The binder covers a mostly helical surface of a DinB family protein from Cytobacillus. Two stretches of the target, one near each end of its chain, form a strip of hydrophobic side chains bordered by polar ones, with several lysines at one end. The 66-residue minibinder lays two helices along this strip.

Target sequence: MIENVSNHIQTVRLLTIQSLEKINPAFISTVPKGFNNNIHWNFGHIAYIQERLVFELTGERMGIGSEYETFFAAGTAPHLWQGNPPSILEIKDVLQEQTERVISVAKNKFTKTLPTPFTNKMGITFQTVGECILFSTFHEGMHLETIKRIYKSTKNK

Starting binder: MKPTMTMSEFREKLDSLKAKSEAVAASGSSSDAEEEAEEIDEAFWDLIDIILLLILELIAKILGLQ

In silico complex, binder last:
């Protein structure tokens, strides 16, 4: 089980990193019609939510600074940004470093109960570290879909 | 849900697409090379849909939802 979970974590993140590397930097800041954010925000949001779900909520140290919350937390958006967010290259480094830290938590704490149950905005309550890890992988995949949609909208215009 | 490949097969496909992309870039510029590059790009982005199905399958297995 944990070997399969670790393989999924690694593979999803590999796809995220390769997506980031494929996208022309000229497109990352565009907010196309019908969207509330851009590619830059989505990569930062993946990094931030991973730290929150896998480390902050499970009693582990976060490996990012508070600027990730400022620029990339739920409810933020590029049109609201004041100052300069972490660059796409800085976000790439964070995304690369996260994989081994997430796998370590999975191997050591997967079945452990959270210090406090967490209920997300959709009303789903998580009680174990493993549930947070699994949701973080699904959340990453959903934002990769958003990145794909923004990319195709921007590329074709 | 009907996933058509395993995670191992997914990894092989991803590696294959990267190798093909590098080979096309090395072959120079032509209308055939440009068309192949677009097909490789489309195939890469289609993998995002497939990874979501694989993630959901894992979640269902671990949580006993199927």
């Amino acid at each position: 089980m944990i070997e399969n979970v670790s393989n999924h974590i690694q593979t999803v993140r590999l796809l995220t990193i390769q997506s980031l590397e494929k996208i022309n930097p000229a497109f990352i800041s565009t907010v196309p019609k019908g969207f509330n954010n851009n590619i830059h925000w989505n990569f930062g949001h993946i990094a931030y939510i991973q730290e929150r779900l896998v480390f902050e909520l499970t009693g582990e140290r976060m490996g990012i600074g508070s600027e990730y919350e400022t620029f990339f937390a739920a409810g933020t958006a590029p049109h609201l940004w004041q100052g300069n967010p972490p660059s796409i290259l800085e976000i790439k480094d964070v995304l690369q470093e996260q994989t081994e830290r997430v796998i370590s938590v999975a191997k050591n704490k997967f079945t452990k109960t959270l210090p406090t149950p967490f209920t997300n905005k959709m009303g789903i309550t998580f009680q174990t570290v493993g549930e947070c890890i699994l949701f973080s992988t699904f959340h990453e995949g959903m934002h990769l879909e958003t990145i794909k949609r923004i990319y195709k909208s921007t590329k074709n215009k | 849900m009907k996933p058509t490949m395993t995670m191992s097969e997914f990894r092989e496909k991803l590696d294959s697409l990267k190798a093909k992309s590098e080979a096309v870039a090395a072959s120079g510029s032509s209308s055939d090379a440009e068309e192949e590059a677009e097909e490789i790009d489309e195939a890469f982005w289609d993998l995002i849909d497939i990874i979501l199905l694989l993630i959901l399958e894992l979640i269902a297995k671990i949580l006993g939802l199927q």

All structures and outcomes described here are computed predictions, and none has been measured. Each mutant is made from the best design so far and compared with it, and its substitutions are kept only where stated.

## Mutant 1: K18Q

Binder Lys18, on the first helix, only grazes target Gln18. Glutamine here is predicted to leave binding about the same. It makes the same marginal contact, which suggests that the charge contributes little.

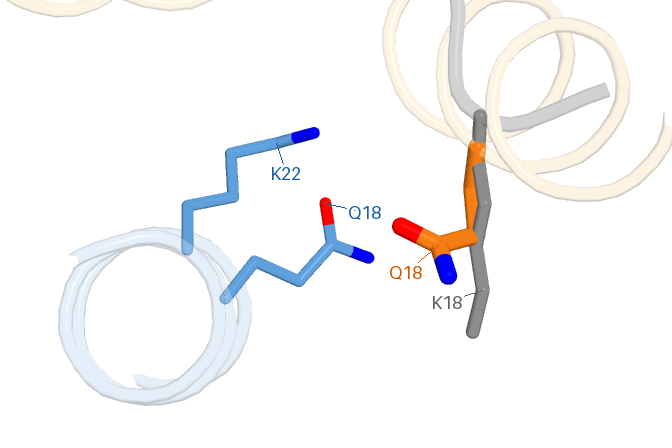
K18Q is shown near target Gln18 and Lys22, with the old side chain gray, the new one orange and target residues blue. Throughout, dashed lines are the polar contacts of just the one model drawn; the text follows the consensus of the predictions, so the two can differ.

## Mutant 2: F44I/L54Y

On the binder's second helix, Phe44 lies against target Leu15, Gln18, Ser19 and Lys22, while Leu54 brushes target His8. The mutant is predicted to bind far more weakly. Ile44 reaches only Lys22, and Tyr54 stays peripheral. A branched side chain may cover this patch less well than a ring, though either substitution could be responsible.

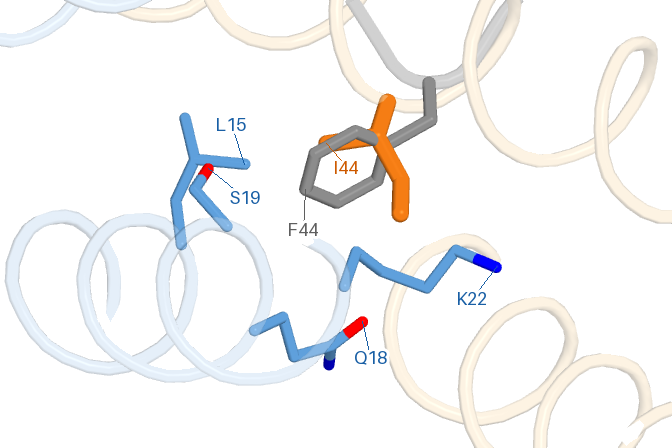
F44I is shown with target Leu15, Gln18, Ser19 and Lys22.

## Mutant 3: V24L

Binder Val24, on the first helix, makes no lasting contact with the target. Predicted binding hardly changes with leucine, probably because the larger side chain also stays out of the interface.

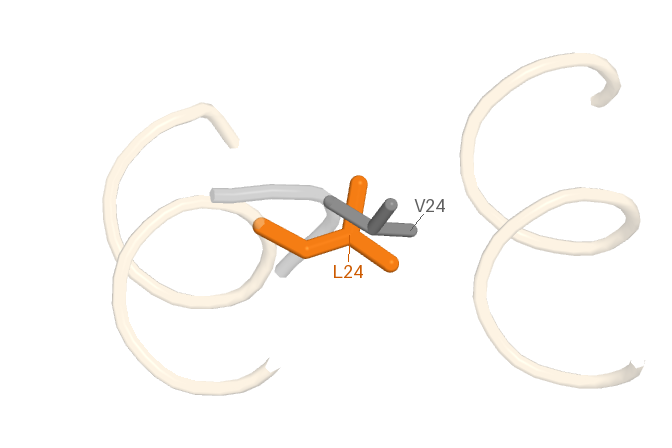
V24L is shown with no target residue near enough to draw.

## Mutant 4: D49N/I55K

Binder Asp49 forms a salt bridge with target Lys148 and a backbone hydrogen bond with the like-charged Glu145. Binder Ile55 nestles against target Val12, Thr137 and Phe138. Together the substitutions are predicted to impair binding severely, and no reliable bound arrangement emerges. Burying a lysine charge in a largely nonpolar site is a plausible cause.

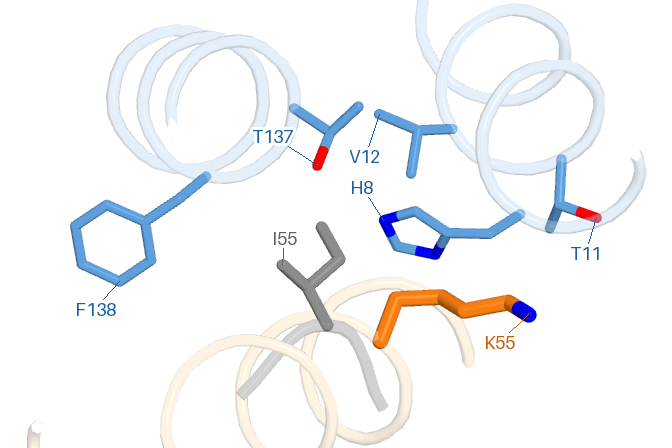
I55K is shown with target His8, Thr11, Val12, Thr137 and Phe138.

## Mutant 5: F10A/K18Y

Binder Phe10 rests on target Thr11 and Leu15, while binder Lys18 grazes target Gln18. Much weaker binding is predicted. Ala10 loses both contacts, and Tyr18 only skims target Gln18 and Glu21. Since position 18 tolerates glutamine, the missing ring is the likelier cause, although tyrosine is not tested alone.

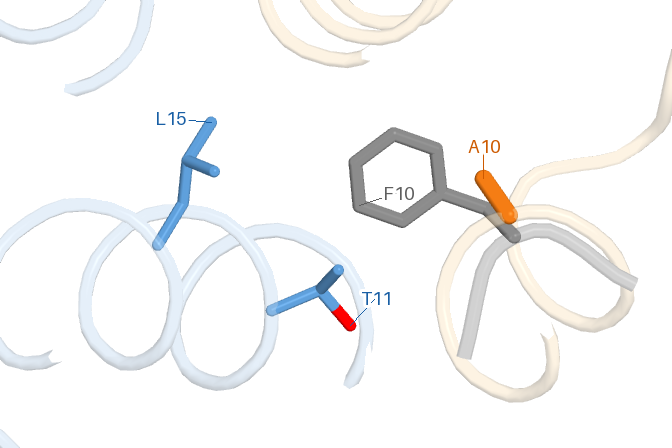
F10A is shown with target Thr11 and Leu15.

## Mutant 6: D41E

Binder Asp41 forms salt bridges with target Lys22 and Lys155. Lengthening it to glutamate is predicted to make little difference. Glu41 keeps only the Lys155 bridge, so retaining the negative charge may matter more than the exact pairing.

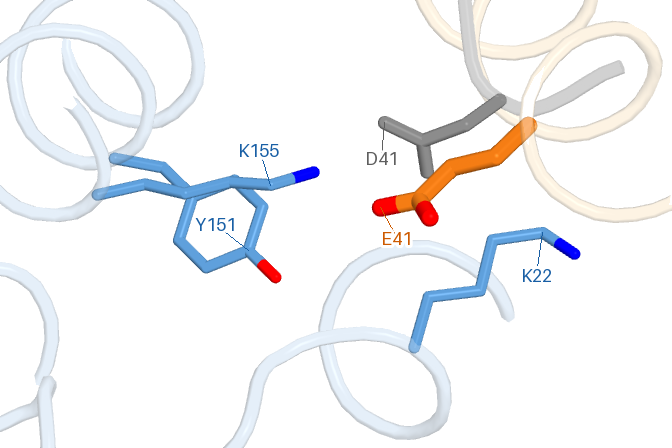
D41E is shown with target Lys22, Tyr151 and Lys155.

## Mutant 7: R11N/L52Y

Binder Arg11 hydrogen-bonds to target Asn7 and Thr11, and binder Leu52 touches target Phe138, Gly141 and Glu145. This pair is predicted to impair binding. Asn11 bonds only to Thr11, while Tyr52 trades Glu145 for target Met142. The shorter reach at 11 or the added bulk at 52 could explain the loss.

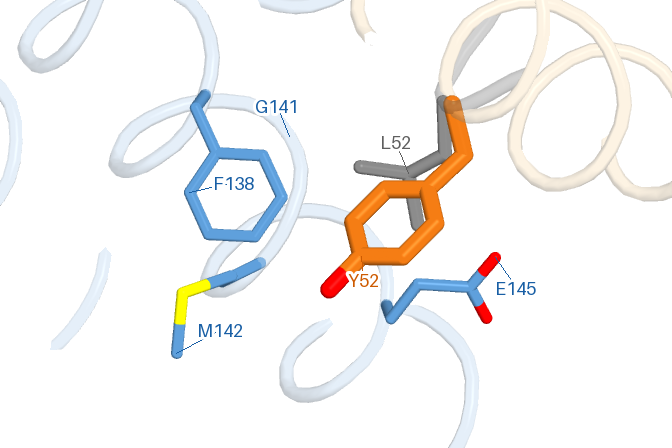
L52Y is shown with target Phe138, Gly141, Met142 and Glu145.

## Mutant 8: L52Q

Binder Leu52, which meets target Phe138, Gly141 and Glu145, now changes alone. The mutant is predicted to bind about as tightly as before. Gln52 retains only the Gly141 contact, suggesting that leucine's wider hydrophobic contact is dispensable.

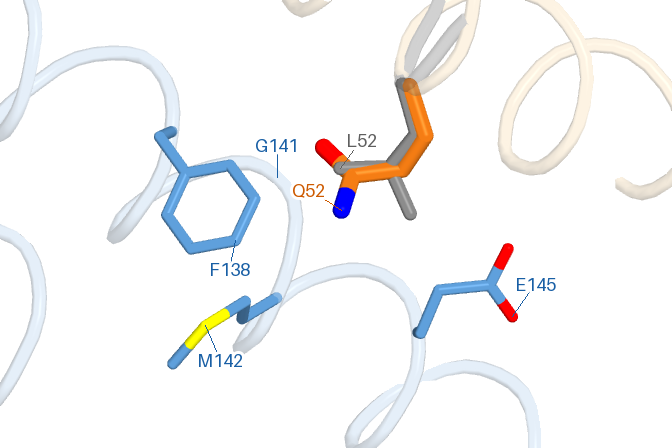
L52Q is shown with target Phe138, Gly141, Met142 and Glu145.

## Mutant 9: L14R/I51V

Binder Leu14 sits against target Leu14, Leu15 and Gln18, and binder Ile51 against target Val12 and Leu15. The prediction is weaker binding. Arg14 keeps its neighbors and adds a hydrogen bond to the backbone of target Thr11, but Val51 no longer reaches Val12. One new bond may not repay looser packing and a charge placed beside leucines.

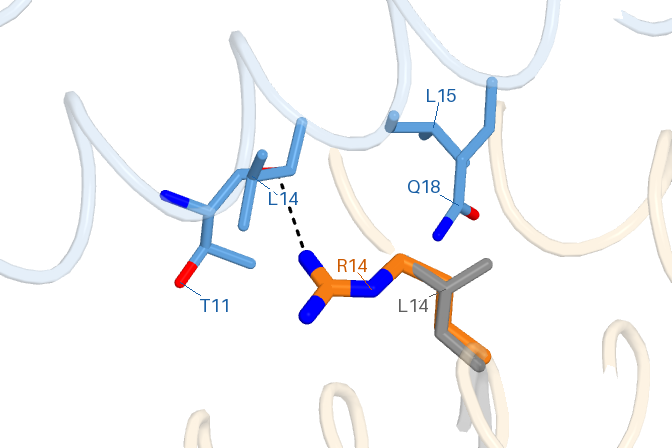
L14R is shown with target Thr11, Leu14, Leu15 and Gln18.

## Mutant 10: F10M/L54V

Binder Phe10 covers target Thr11 and Leu15, while binder Leu54 just reaches target His8. These substitutions are predicted to impair binding. Neither new side chain holds a steady contact, and binder Ile51 loses target Val12, as it does in the mutant with Ala10. The ring may therefore also support nearby packing.

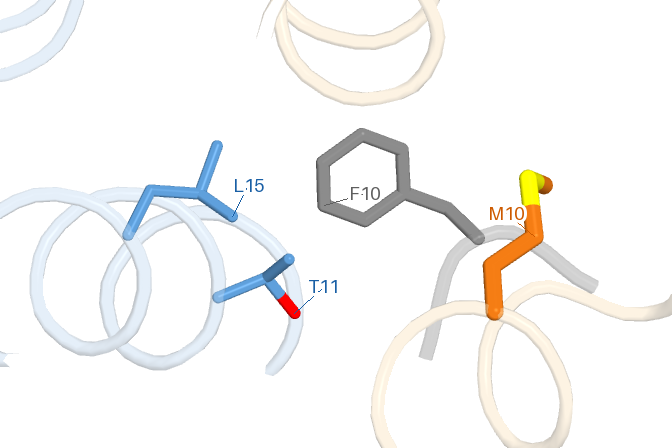
F10M is shown with target Thr11 and Leu15.

## Mutant 11: D41L/L54N

Binder Asp41 pairs with target Lys22 and Lys155, and binder Leu54 skims target His8. Binding is predicted to be far weaker. Leu41 lies against target Lys22 and Tyr151 but cannot form salt bridges, while Asn54 remains marginal. The lost charge is a likely contributor, consistent with the tolerance for glutamate.

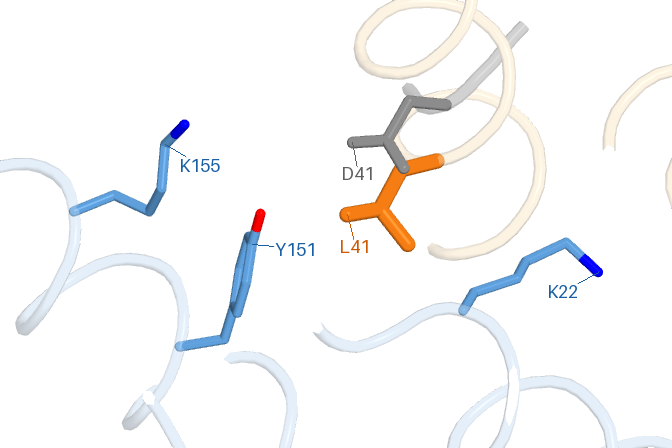
D41L is shown with target Lys22, Tyr151 and Lys155.

## Mutant 12: I48V/L58A

Binder Ile48 contacts target Leu15, Leu144 and Glu145, and binder Leu58 contacts target Val5 and His8. Shortening both is predicted to leave binding essentially unchanged. Val48 keeps all three partners and Ala58 keeps His8, so both positions seem to have bulk to spare.

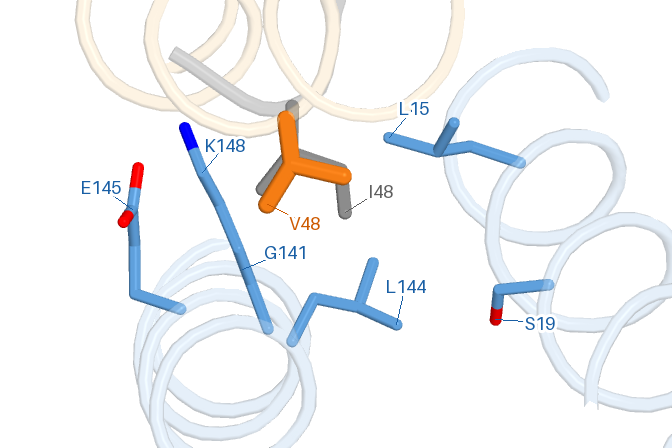
I48V is shown with target Leu15, Ser19, Gly141, Leu144, Glu145 and Lys148.

## Mutant 13: M7K/L54N

Binder Met7 lies across target His8 and Thr11, with binder Leu54 at the edge of His8. The mutant is predicted to bind more weakly. Lys7 gains a hydrogen bond to His8 but leaves Thr11, and Asn54 has no steady partner. Losing hydrophobic character at either position could be the cost.

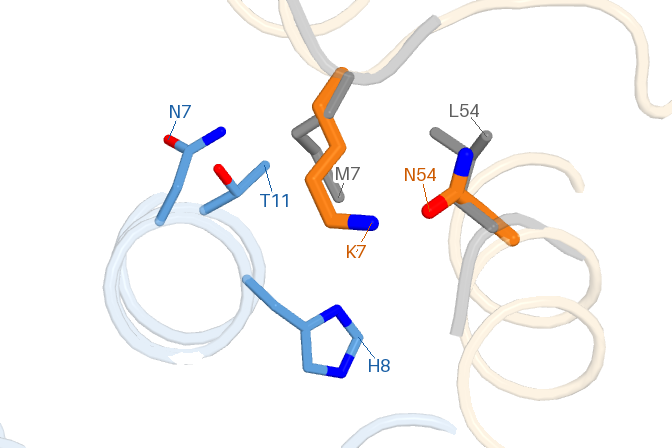
M7K/L54N is shown with target Asn7, His8 and Thr11.

## Mutant 14: L54Q/I59F

Binder Leu54 lightly touches target His8, and binder Ile59 rests on target Leu134. The pair is predicted to impair binding greatly. Gln54 gains a backbone hydrogen bond with His8 and Phe59 adds target Phe138, but binder Leu52 loses Phe138 and binder Leu58 loses target Val5. The new ring may displace its neighbors, so gained contacts need not mean a better fit.

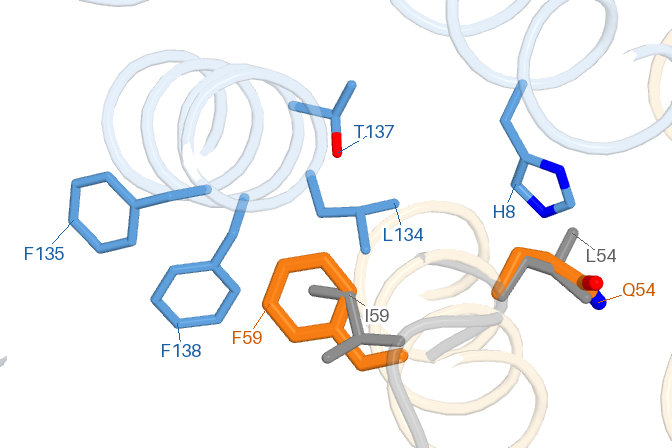
L54Q/I59F is shown with target His8, Leu134, Phe135, Thr137 and Phe138.

## Mutant 15: M7L

Binder Met7, against target His8 and Thr11, becomes leucine. This is predicted to improve binding, and the mutant becomes the best design so far. Leu7 keeps both partners and adds target Asn7. It probably fits more snugly, with less flexibility to give up on binding than methionine.

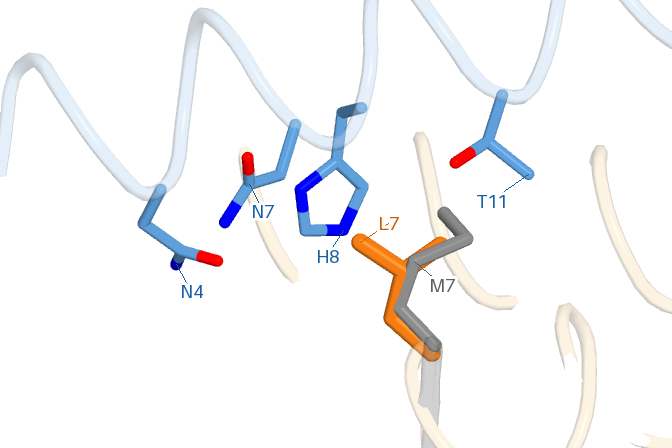
M7L is shown with target Asn4, Asn7, His8 and Thr11.

## Mutant 16: F44H/L52N

In the design carrying M7L, binder Phe44 covers target Leu15, Gln18, Ser19 and Lys22, and binder Leu52 meets target Phe138, Gly141 and Met142. The mutant is predicted to bind more tightly, and both substitutions are kept.

His44 gives up Leu15 but keeps the other three partners and hydrogen-bonds to Ser19. Asn52 touches only Gly141 and bonds to its backbone, which glycine leaves accessible. Binder Asp41 also gains a hydrogen bond to target Tyr151. Well-placed polar groups seem to outweigh the lost hydrophobic contact, though neither substitution can be credited alone.

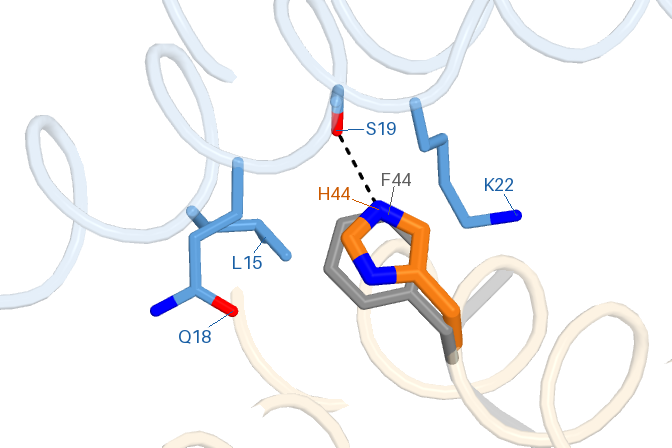
F44H is shown with target Leu15, Gln18, Ser19 and Lys22.

## Mutant 17: I48V/D49P

Binder Ile48 touches target Leu15, Leu144 and Glu145, while binder Asp49 bridges to target Lys148 close to the negative Glu145. The substitutions are predicted to improve binding and are carried forward. Val48 lets go of Leu15, and Pro49 only grazes Glu145 and Lys148. Relief of charge repulsion may outweigh the lost salt bridge. That remains uncertain, since proline is not tested alone and the earlier D49N comes with the possibly overriding I55K.

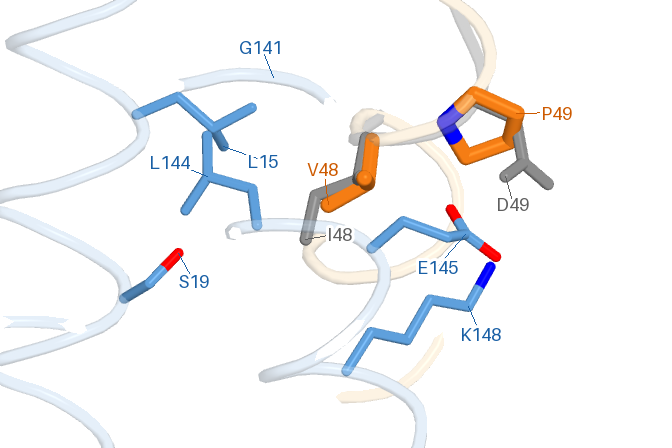
I48V/D49P is shown with target Leu15, Ser19, Gly141, Leu144, Glu145 and Lys148.

## The resulting design

The best design overall carries M7L/F44H/I48V/D49P/L52N and is predicted to bind far more tightly than the starting binder.

Final sequence: MKPTMTLSEFREKLDSLKAKSEAVAASGSSSDAEEEAEEIDEAHWDLVPIINLLILELIAKILGLQ

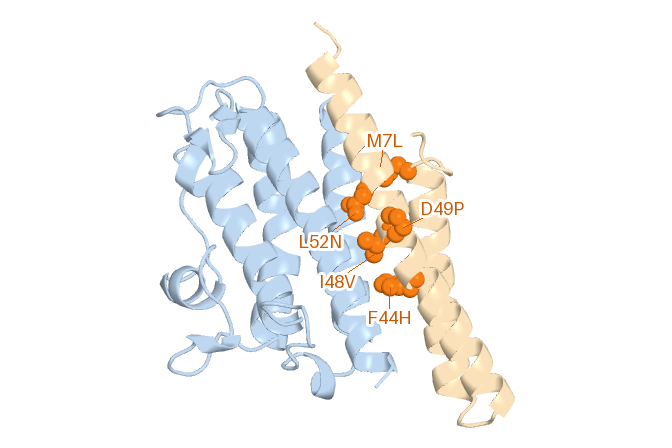
The whole complex is shown with the target pale blue, the binder pale orange and the side chains of M7L/F44H/I48V/D49P/L52N as orange spheres.

## What this target wants

The predictions favor a hydrophobic seam along both binder helices. On the first, Leu7, Phe10 and Leu14 cover the target from Asn7 to Gln18, with binder Arg11 adding hydrogen bonds. On the second, Ile51 and Ile55 meet target Val12, and binder Ile59 and Ile62 meet target Leu134. Binder Trp45 lies among target Ile23, Ile147, Lys148 and Tyr151, though no mutant tests it.

Beside this seam, the favored binder has an acid at 41 facing the target's lysines, a hydrogen-bonding ring at 44 and a small amide at 52. Valine suffices at 48, paired with uncharged proline at 49 near target Glu145.

The predictions argue against removing the ring at 10 or the charge at 41, placing positive charges at 7, 14 or 55, and adding aromatic bulk at 52 or 59. These warnings all come from double mutants, so each is tentative. Keeping binder Leu54 is also favored: every mutant that replaces it, always alongside another substitution, is predicted to bind more weakly, which its slight target contact does not explain.